The starting design is a 67-residue minibinder with three helices, set against the protein PilH.

Target sequence: MARIILIEDSPTDRAVFSQWLEKAGHTVVATDNAEEGLELIRSQAPDLVLMDVVLPGMSGFQATRALARDQATKDIPVLLVSTKGMETDKAWGLRQGASDYIVKPPREDDLIARIKQLVR

Starting binder sequence: SPQSEEDEKYNLIDEAIIEFYKRRAAAEAAGEDADEITEADLMAMIKEALENAGDYDFLRRFLRLLQ

This is the structural model for those sequences.
């Protein structure tokens, strides 16, 4: 069981992902922007961050870089979520410090399996 | 500073990728085939963003990242 911070601006996706994660036995704190998300991550020290790429203001790429550069958060795995997973954008996300990259809409079982691999 | 300048270029790539996602979403909303907007189009958008910023050295480094 993991403590997960979810950063997702879509109310529908935020609700669906939260429900799937909670059903799997995880504790979820959700927010709709990366600026608040970074504050929550630093204060709560989660086991995993589920990060949408497209966000208002700071993007998921920028937030991932910020986490990777901060000694306090650099070891927290980040799972990026995007609407399309081309080779270029996946490579870029991983280069910014993400641990993995998943494409919307994810299958519930795929999302849960990916998270299990990252939070070991 | 050198890190601040590099962050500006990282932001240009971020923004190009996000614009690519927006173009695909707009195509879907219009009933068009979003898969006609390809990896080559994404690469062209990134190259254009970096060229418009005048940073050909960073463009070369970015292209090596993908090889």
């Amino acid at each position: 069981m993991a403590r997960i911070i979810l950063i997702e601006d879509s109310p529908t996706d935020r609700a669906v992902f939260s429900q799937w994660l909670e059903k799997a036995g995880h504790t979820v704190v959700a927010t709709d922007n990366a600026e608040e998300g970074l504050e929550l991550i630093r204060s709560q020290a989660p086991d995993l961050v589920l990060m949408d790429v497209v966000l208002p203001g700071m993007s998921g790429f920028q937030a991932t870089r910020a986490l990777a550069r901060d000694q306090a958060t650099k070891d927290i795995p980040v799972l990026l979520v995007s609407t399309k997973g081309m080779e270029t954008d996946k490579a870029w996300g991983l280069r910014q410090g993400a641990s993995d990259y998943i494409v919307k809409p994810p299958r519930e079982d795929d999302l849960i399996a990916r998270i299990k691999q990252l939070v070991r | 500073s050198p890190q601040s300048e590099e962050d500006e270029k990282y932001n240009l790539i971020d923004e190009a990728i996000i614009e690519f996602y927006k173009r695909r979403a707009a195509a879907e909303a219009a009933g068009e085939d979003a898969d006609e907007i390809t990896e080559a189009d994404l690469m062209a958008m990134i190259k254009e963003a970096l060229e418009n910023a005048g940073d050909y050295d960073f463009l070369r480094r970015f292209l090596r990242l993908l090889q």

Nothing here is measured in the lab: every structure and every effect comes from a prediction model.

Helix 1 of the binder makes most of the contacts. Its early turns face target R65 and R69, its middle lies across target F61 and W92, and farther along, binder Y21 reaches target D89 and Y101. Helix 2 meets the target around M86 and T88, while helix 3 approaches target W92 and R95. This design is the first baseline, and each step is made from the best design so far.

## Step 1: Positions 7, 10 and 39

The substitutions are D7Q, Y10D and E39Q. In helix 1, D7 forms a salt bridge with target R69 and Y10 rests on target R65 and W92. In helix 2, E39 hydrogen-bonds to target E87 and T88.

The model predicts impaired binding. D10 picks up the bridge to target R69 as Q7 lets go, and Q39 loses the bond to the target's T88 backbone. Moving the charge may not repay what is given up.

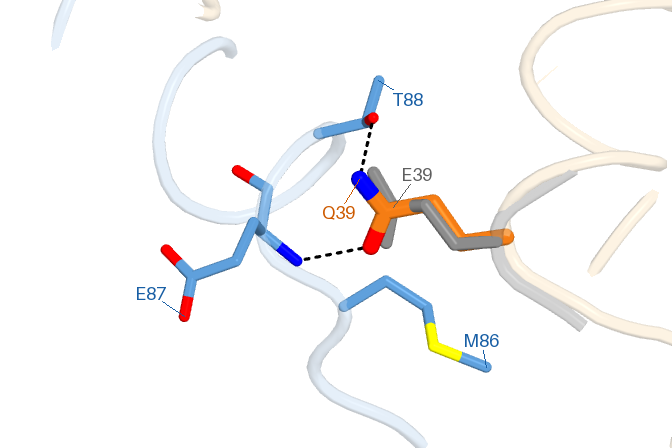
E39Q beside target M86, E87 and T88, with the old side chain gray, the new one orange and target residues blue. The close-ups each come from a single predicted structure, whose polar contacts are dashed; the text follows the consensus of the predictions, so the two can differ.

## Step 2: Positions 7, 10 and 14

D7Q now comes with Y10M and D14L, again replacing the partners of target R69, R65 and W92. D14, in mid-helix 1, touches target F61, pairs with R65 and hydrogen-bonds to W92.

This mutant is predicted to be strongly affinity-reducing, and no reliable pose emerges. Leucine can make neither of the aspartate's polar bonds, a plausible cause, though three residues change together.

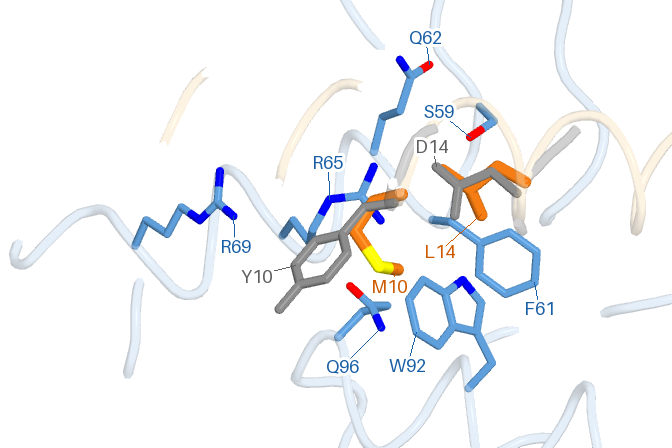
D14L and Y10M laid onto the earlier pose, near target F61, R65, R69 and W92.

## Step 3: Positions 7 and 58

D7E lengthens the acid facing target R69, and F58M replaces a helix 3 ring that has no steady target contact.

The modelled interface is about as good as the baseline's, so neither is kept. E7 reaches both target R65 and R69, but the extra salt bridge brings no evident gain in this pairing.

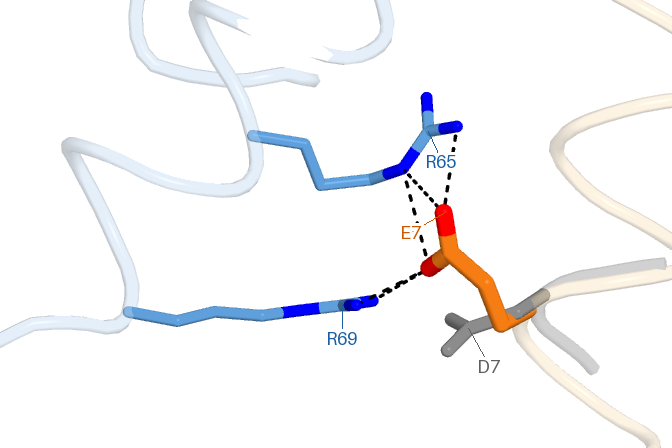
D7E with target R65 and R69.

## Step 4: Positions 10, 13 and 21

Y10E and I13V change two neighbours of target W92. Y21R replaces a ring that nestles against target V53, V54, S82 and K84 and hydrogen-bonds to D89 and Y101.

The predicted effect on binding is negative. E10 bridges target R65 and R69, and R21 pairs with target D89, yet the ring's packing disappears and binder R24 and D35 lose target K84. New charge pairs may be a poor exchange for that fit.

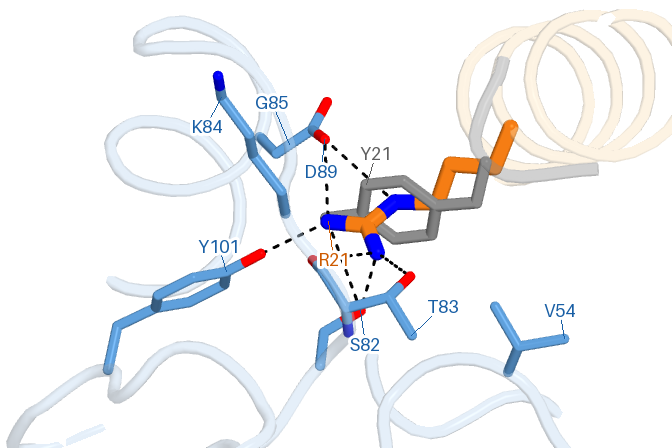
Y21R among target V54, S82, T83, K84, D89 and Y101.

## Step 5: Positions 7, 43 and 46

D7E returns opposite target R69, with M43I and I46V in helix 2. M43 leans on target T88, which I46 only grazes.

Judged against the baseline, the computed effect is neutral, and the baseline stays. E7 again bridges both arginines. I43 and V46 have little or no contact with target T88, while helix 3 gains packing on target T88 and A91, so small changes may cancel.

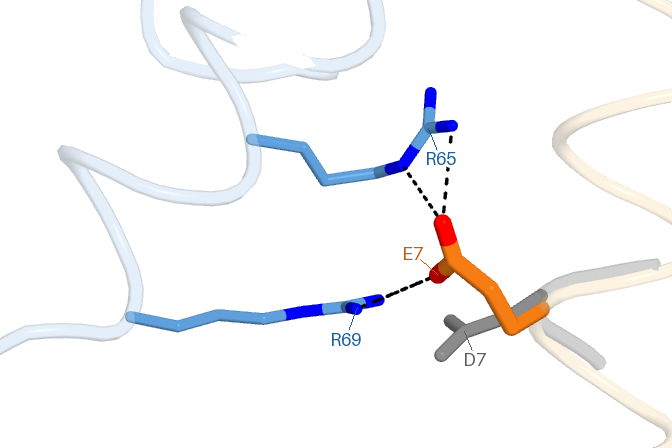
D7E opposite target R65 and R69.

## Step 6: Positions 46 and 65

I46K puts a charge where isoleucine brushes target T88. L65Y enlarges a helix 3 residue lying against target W92 and R95.

The model predicts severely impaired binding and cannot place the binder with confidence. Lysine might disturb the binder's own packing, or tyrosine might crowd target W92, but there are no contacts to decide between them.

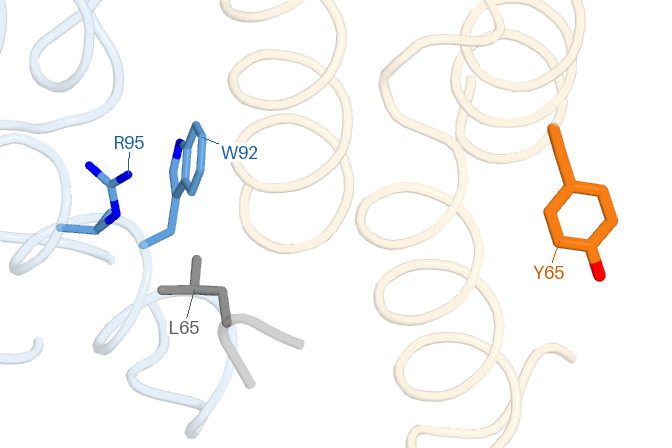
L65Y laid onto the earlier pose, beside target W92 and R95.

## Step 7: Positions 13 and 17

I13K and I17T alter successive turns of helix 1. Both isoleucines touch target W92, and I17 also meets target F61 and D89.

The prediction classes this mutant as sharply affinity-reducing, with no dependable pose. The likely reason is that charged and polar side chains make a poor cover for the target's aromatic patch.

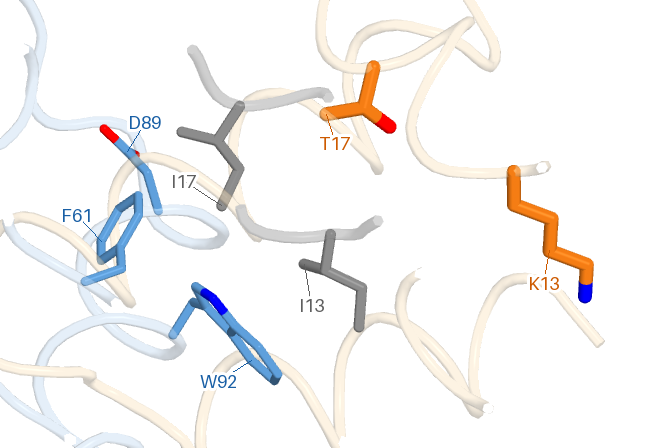
I17T and I13K laid onto the earlier pose, with target F61, D89 and W92.

## Step 8: Positions 10, 13 and 66

Y10H and I13W put different rings at two positions touching target W92, while L66K replaces a helix 3 contact with target T88.

The computed interface is far worse than the baseline's, and the binder's placement is uncertain. Tryptophan may be too bulky here, or lysine may spoil nonpolar packing; the step does not separate these from the histidine.

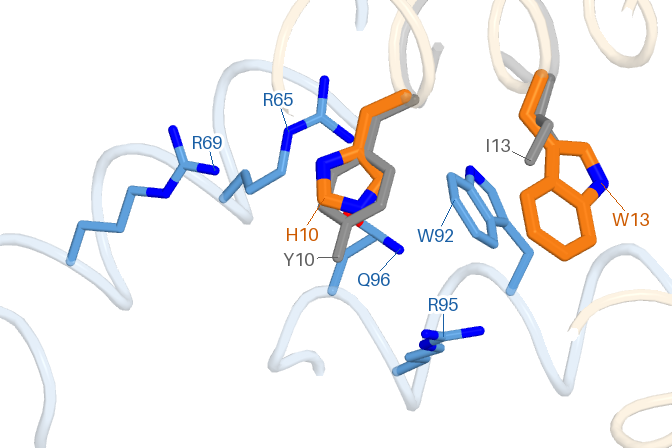
Y10H and I13W near target R65, R69, W92, R95 and Q96.

## Step 9: Positions 7, 10 and 13

D7E extends the acid paired with target R69. Y10A removes the ring lying on target R65 and W92, and I13V trims another contact with W92.

The predicted effect on binding is positive, and all three substitutions enter the baseline. E7 bridges both arginines, while A10 and V13 keep their predecessors' partners. In helix 3, F58 now reaches target W92 and L65 meets target A91. Smaller side chains on helix 1 may let helix 3 settle closer, although no substitution is tested alone.

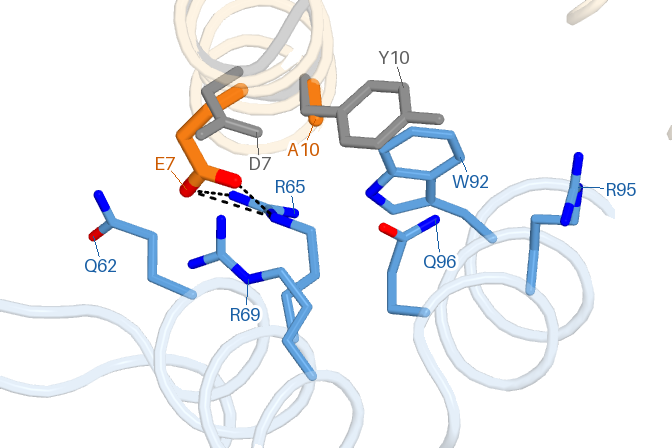
Y10A and D7E with target Q62, R65, R69 and W92.

## Step 10: Positions 10 and 14

A10G removes the methyl touching target R65 and W92, and D14I replaces the acid that bonds to both.

Against the new baseline, the expected effect is a large reduction in binding, and no trustworthy pose remains. Glycine tends to destabilize helices, and isoleucine, like leucine in step 2, lacks the carboxylate. Either could contribute.

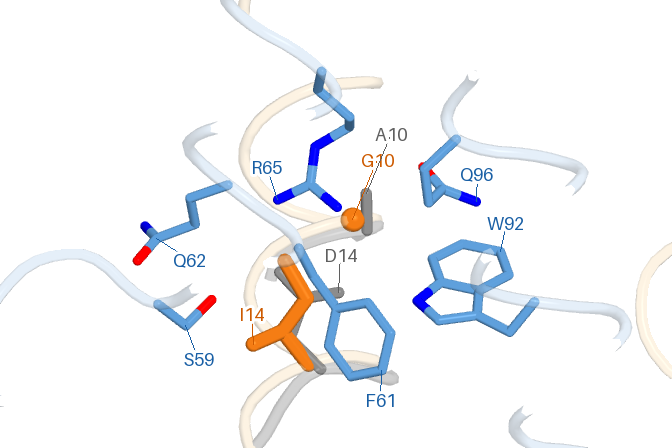
D14I and A10G laid onto the earlier pose, near target F61, R65 and W92.

## Step 11: Positions 7, 21 and 58

E7D shortens the acid spanning target R65 and R69. Y21R replaces the tyrosine bonded to target D89 and Y101, and F58M replaces the ring now on target W92.

The model predicts greatly impaired binding, without settling on a pose. Disturbing three separate parts of the interface at once may explain the size of the loss.

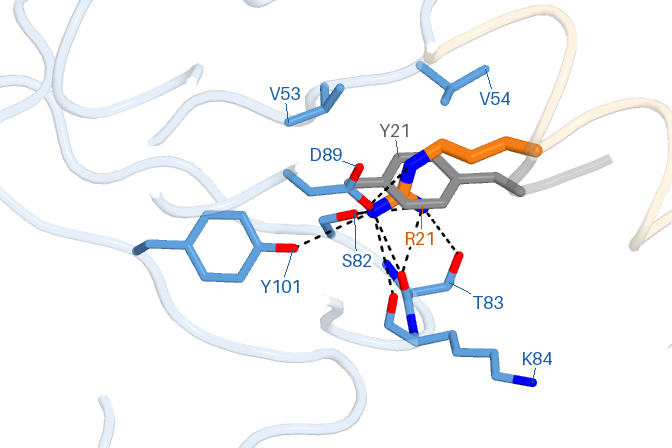
Y21R with target V53, V54, K84, D89 and Y101.

## Step 12: Positions 14 and 20

D14W puts a large ring in place of the acid beside target F61, R65 and W92. F20I changes helix 1's contact with target M86.

This mutant is computed to be strongly affinity-reducing, and its pose is unresolved. As in steps 2 and 10, losing the polar bonds of D14 is a likely cause, though again it changes in company.

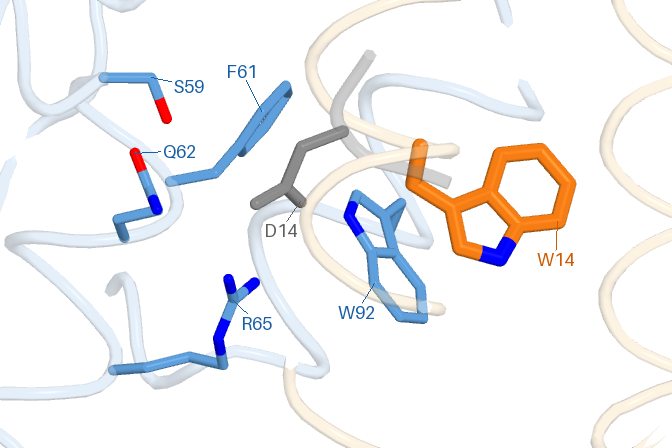
D14W laid onto the earlier pose, among target F61, Q62, R65 and W92.

## Step 13: Positions 7, 21 and 62

E7D shortens the partner of target R65 and R69, Y21Q removes the ring between target V54 and D89, and F62D replaces a helix 3 contact with target W92.

The predicted interface falls far below the baseline's. D7 holds only target R69, and Q21 hydrogen-bonds to target S82 and D89 without the tyrosine's packing. Neither D62 nor F58 holds target W92, so lost aromatic packing at both sites probably matters.

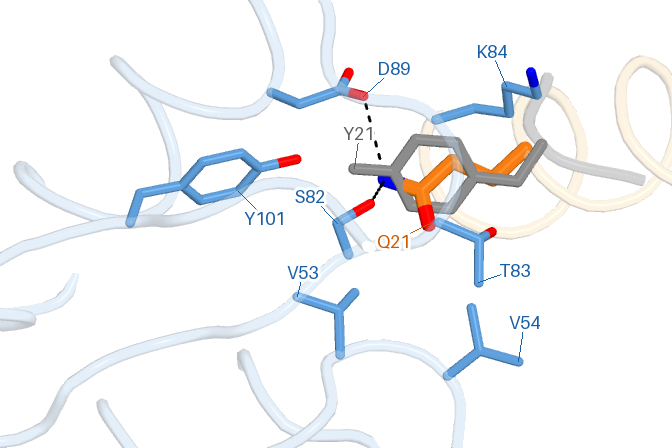
Y21Q among target V54, S82, K84, D89 and Y101.

## Step 14: Positions 11, 21 and 58

N11Q lengthens a helix 1 amide that hydrogen-bonds to target Q62 and R65. Y21R and F58M again replace the rings against target D89 and W92, respectively.

The modelled effect on binding is strongly negative. Q11 only skims its partners, and M58 loses steady contact. R21 forms its salt bridge with target D89, but as in step 4, that seems insufficient to offset the losses.

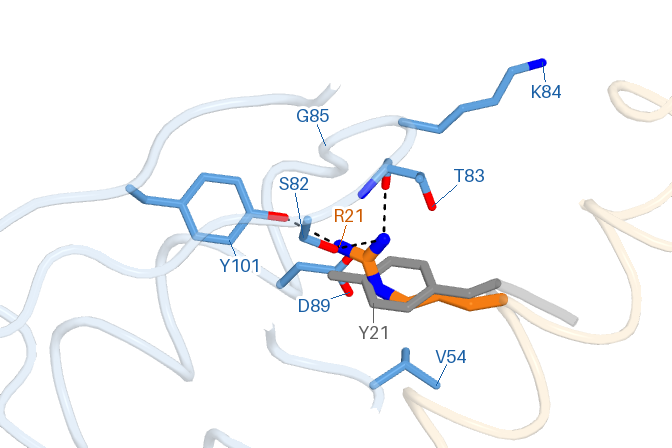
Y21R beside target S82, T83, D89 and Y101.

## Step 15: Positions 10 and 62

A10E and F62K introduce charges where A10 touches target R65 and W92 and where F62 rests on that same tryptophan.

Relative to the baseline, predicted binding is reduced. E10 bridges target R65 and R69, but E7 loses both, so the bridges merely change hands. K62 still touches target W92 but sits near target R95, where repulsion is likely.

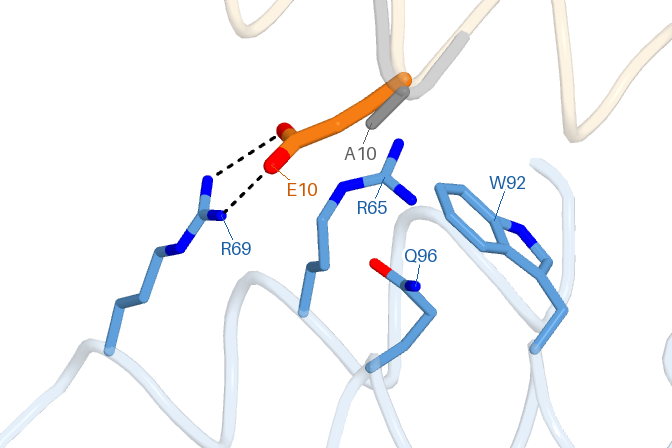
A10E with target R65, R69, W92 and Q96.

## Step 16: Positions 9 and 58

K9E reverses a helix 1 charge with no steady target contact, and F58M replaces a ring lying against target W92.

The model predicts weaker binding. M58 scarcely reaches the tryptophan, and E9 still has no partner. F58M may cost more than in step 3 because there is now a contact to lose; the contacts cannot explain any contribution from K9E.

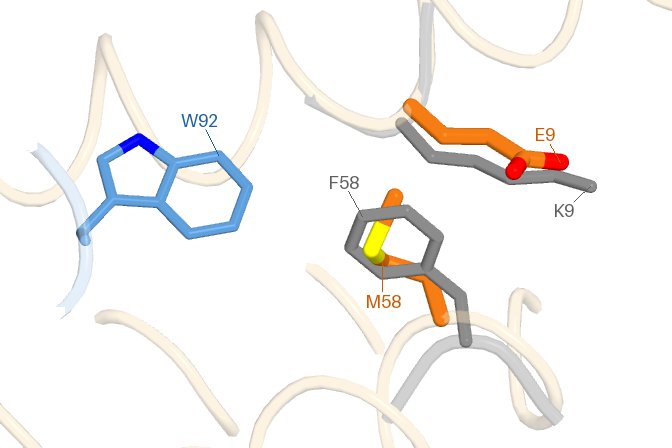
F58M and K9E, shown with target W92.

## Step 17: Positions 18 and 43

I18M changes a helix 1 residue that, in this baseline, only grazes target V53, V54 and S59. M43I changes one in light contact with target T88.

This mutant is predicted to be affinity-enhancing, and both substitutions are carried forward. M18 lies against target V54 and F61, while I43 stays marginal. Binder E39 gains packing on target T88, though N11 and Y21 give up some contacts. Methionine's longer, flexible chain plausibly suits this nonpolar patch, but its effect is not isolated.

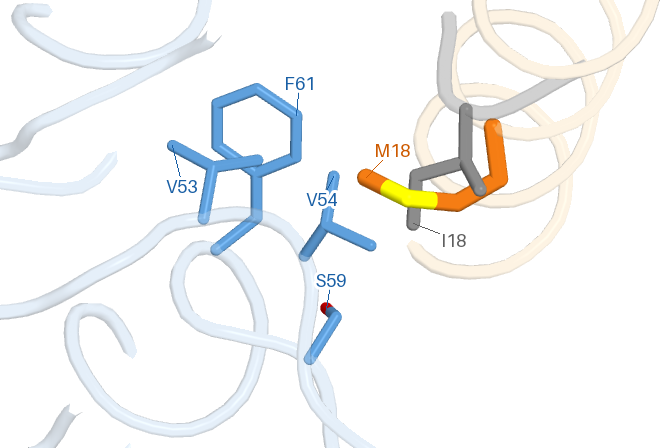
I18M among target V53, V54, S59 and F61.

## Step 18: Positions 24 and 58

R24K alters a helix 1 residue that lies against target K84 despite their like charges. F58M again replaces the ring on target W92.

The modelled interface is worse than the baseline's. K24 touches target K84 and M86, but binder D35 loses its salt bridge to K84 as E28 gains one. Binder M58 and F62 both come off target W92, and M18 leaves target V54, so lost packing is the likely cost.

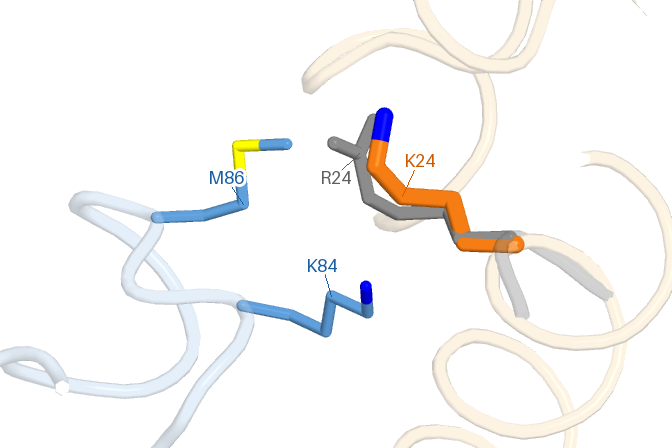
R24K beside target K84 and M86.

## The resulting design

The best design comes from step 17 and carries D7E, Y10A, I13V, I18M and M43I. Its predicted binding is far better than that of the start, and its interface is modelled with confidence.

Final binder sequence: SPQSEEEEKANLVDEAIMEFYKRRAAAEAAGEDADEITEADLIAMIKEALENAGDYDFLRRFLRLLQ

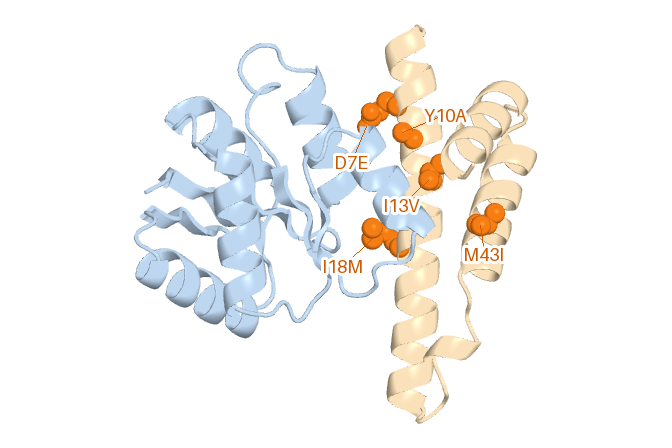
The whole final complex, with the target pale blue, the binder pale orange and side chains that differ from the start as orange spheres.

## What PilH wants from a binder

Because substitutions always come in groups, preferences at single positions are inferences. The predictions favor a nonpolar cover for target W92: compact A10 and V13 alongside I17 on helix 1, with F58, F62 and L65 on helix 3. They also favor methionine at binder position 18, reaching target V54 and F61.

Around that core, they favor binder E7, N11 and D14 facing the target's R65 and R69 patch, and a tyrosine at 21 that both packs and hydrogen-bonds near target D89 and Y101. On helix 2, E39 holds the target's E87 and T88 backbone.

The predictions disfavor designs with a hydrophobic residue at binder position 14, arginine or glutamine at 21, or charges at 10, 13 or 62 beside target W92. Above all, they argue against buying a new salt bridge at the price of existing packing.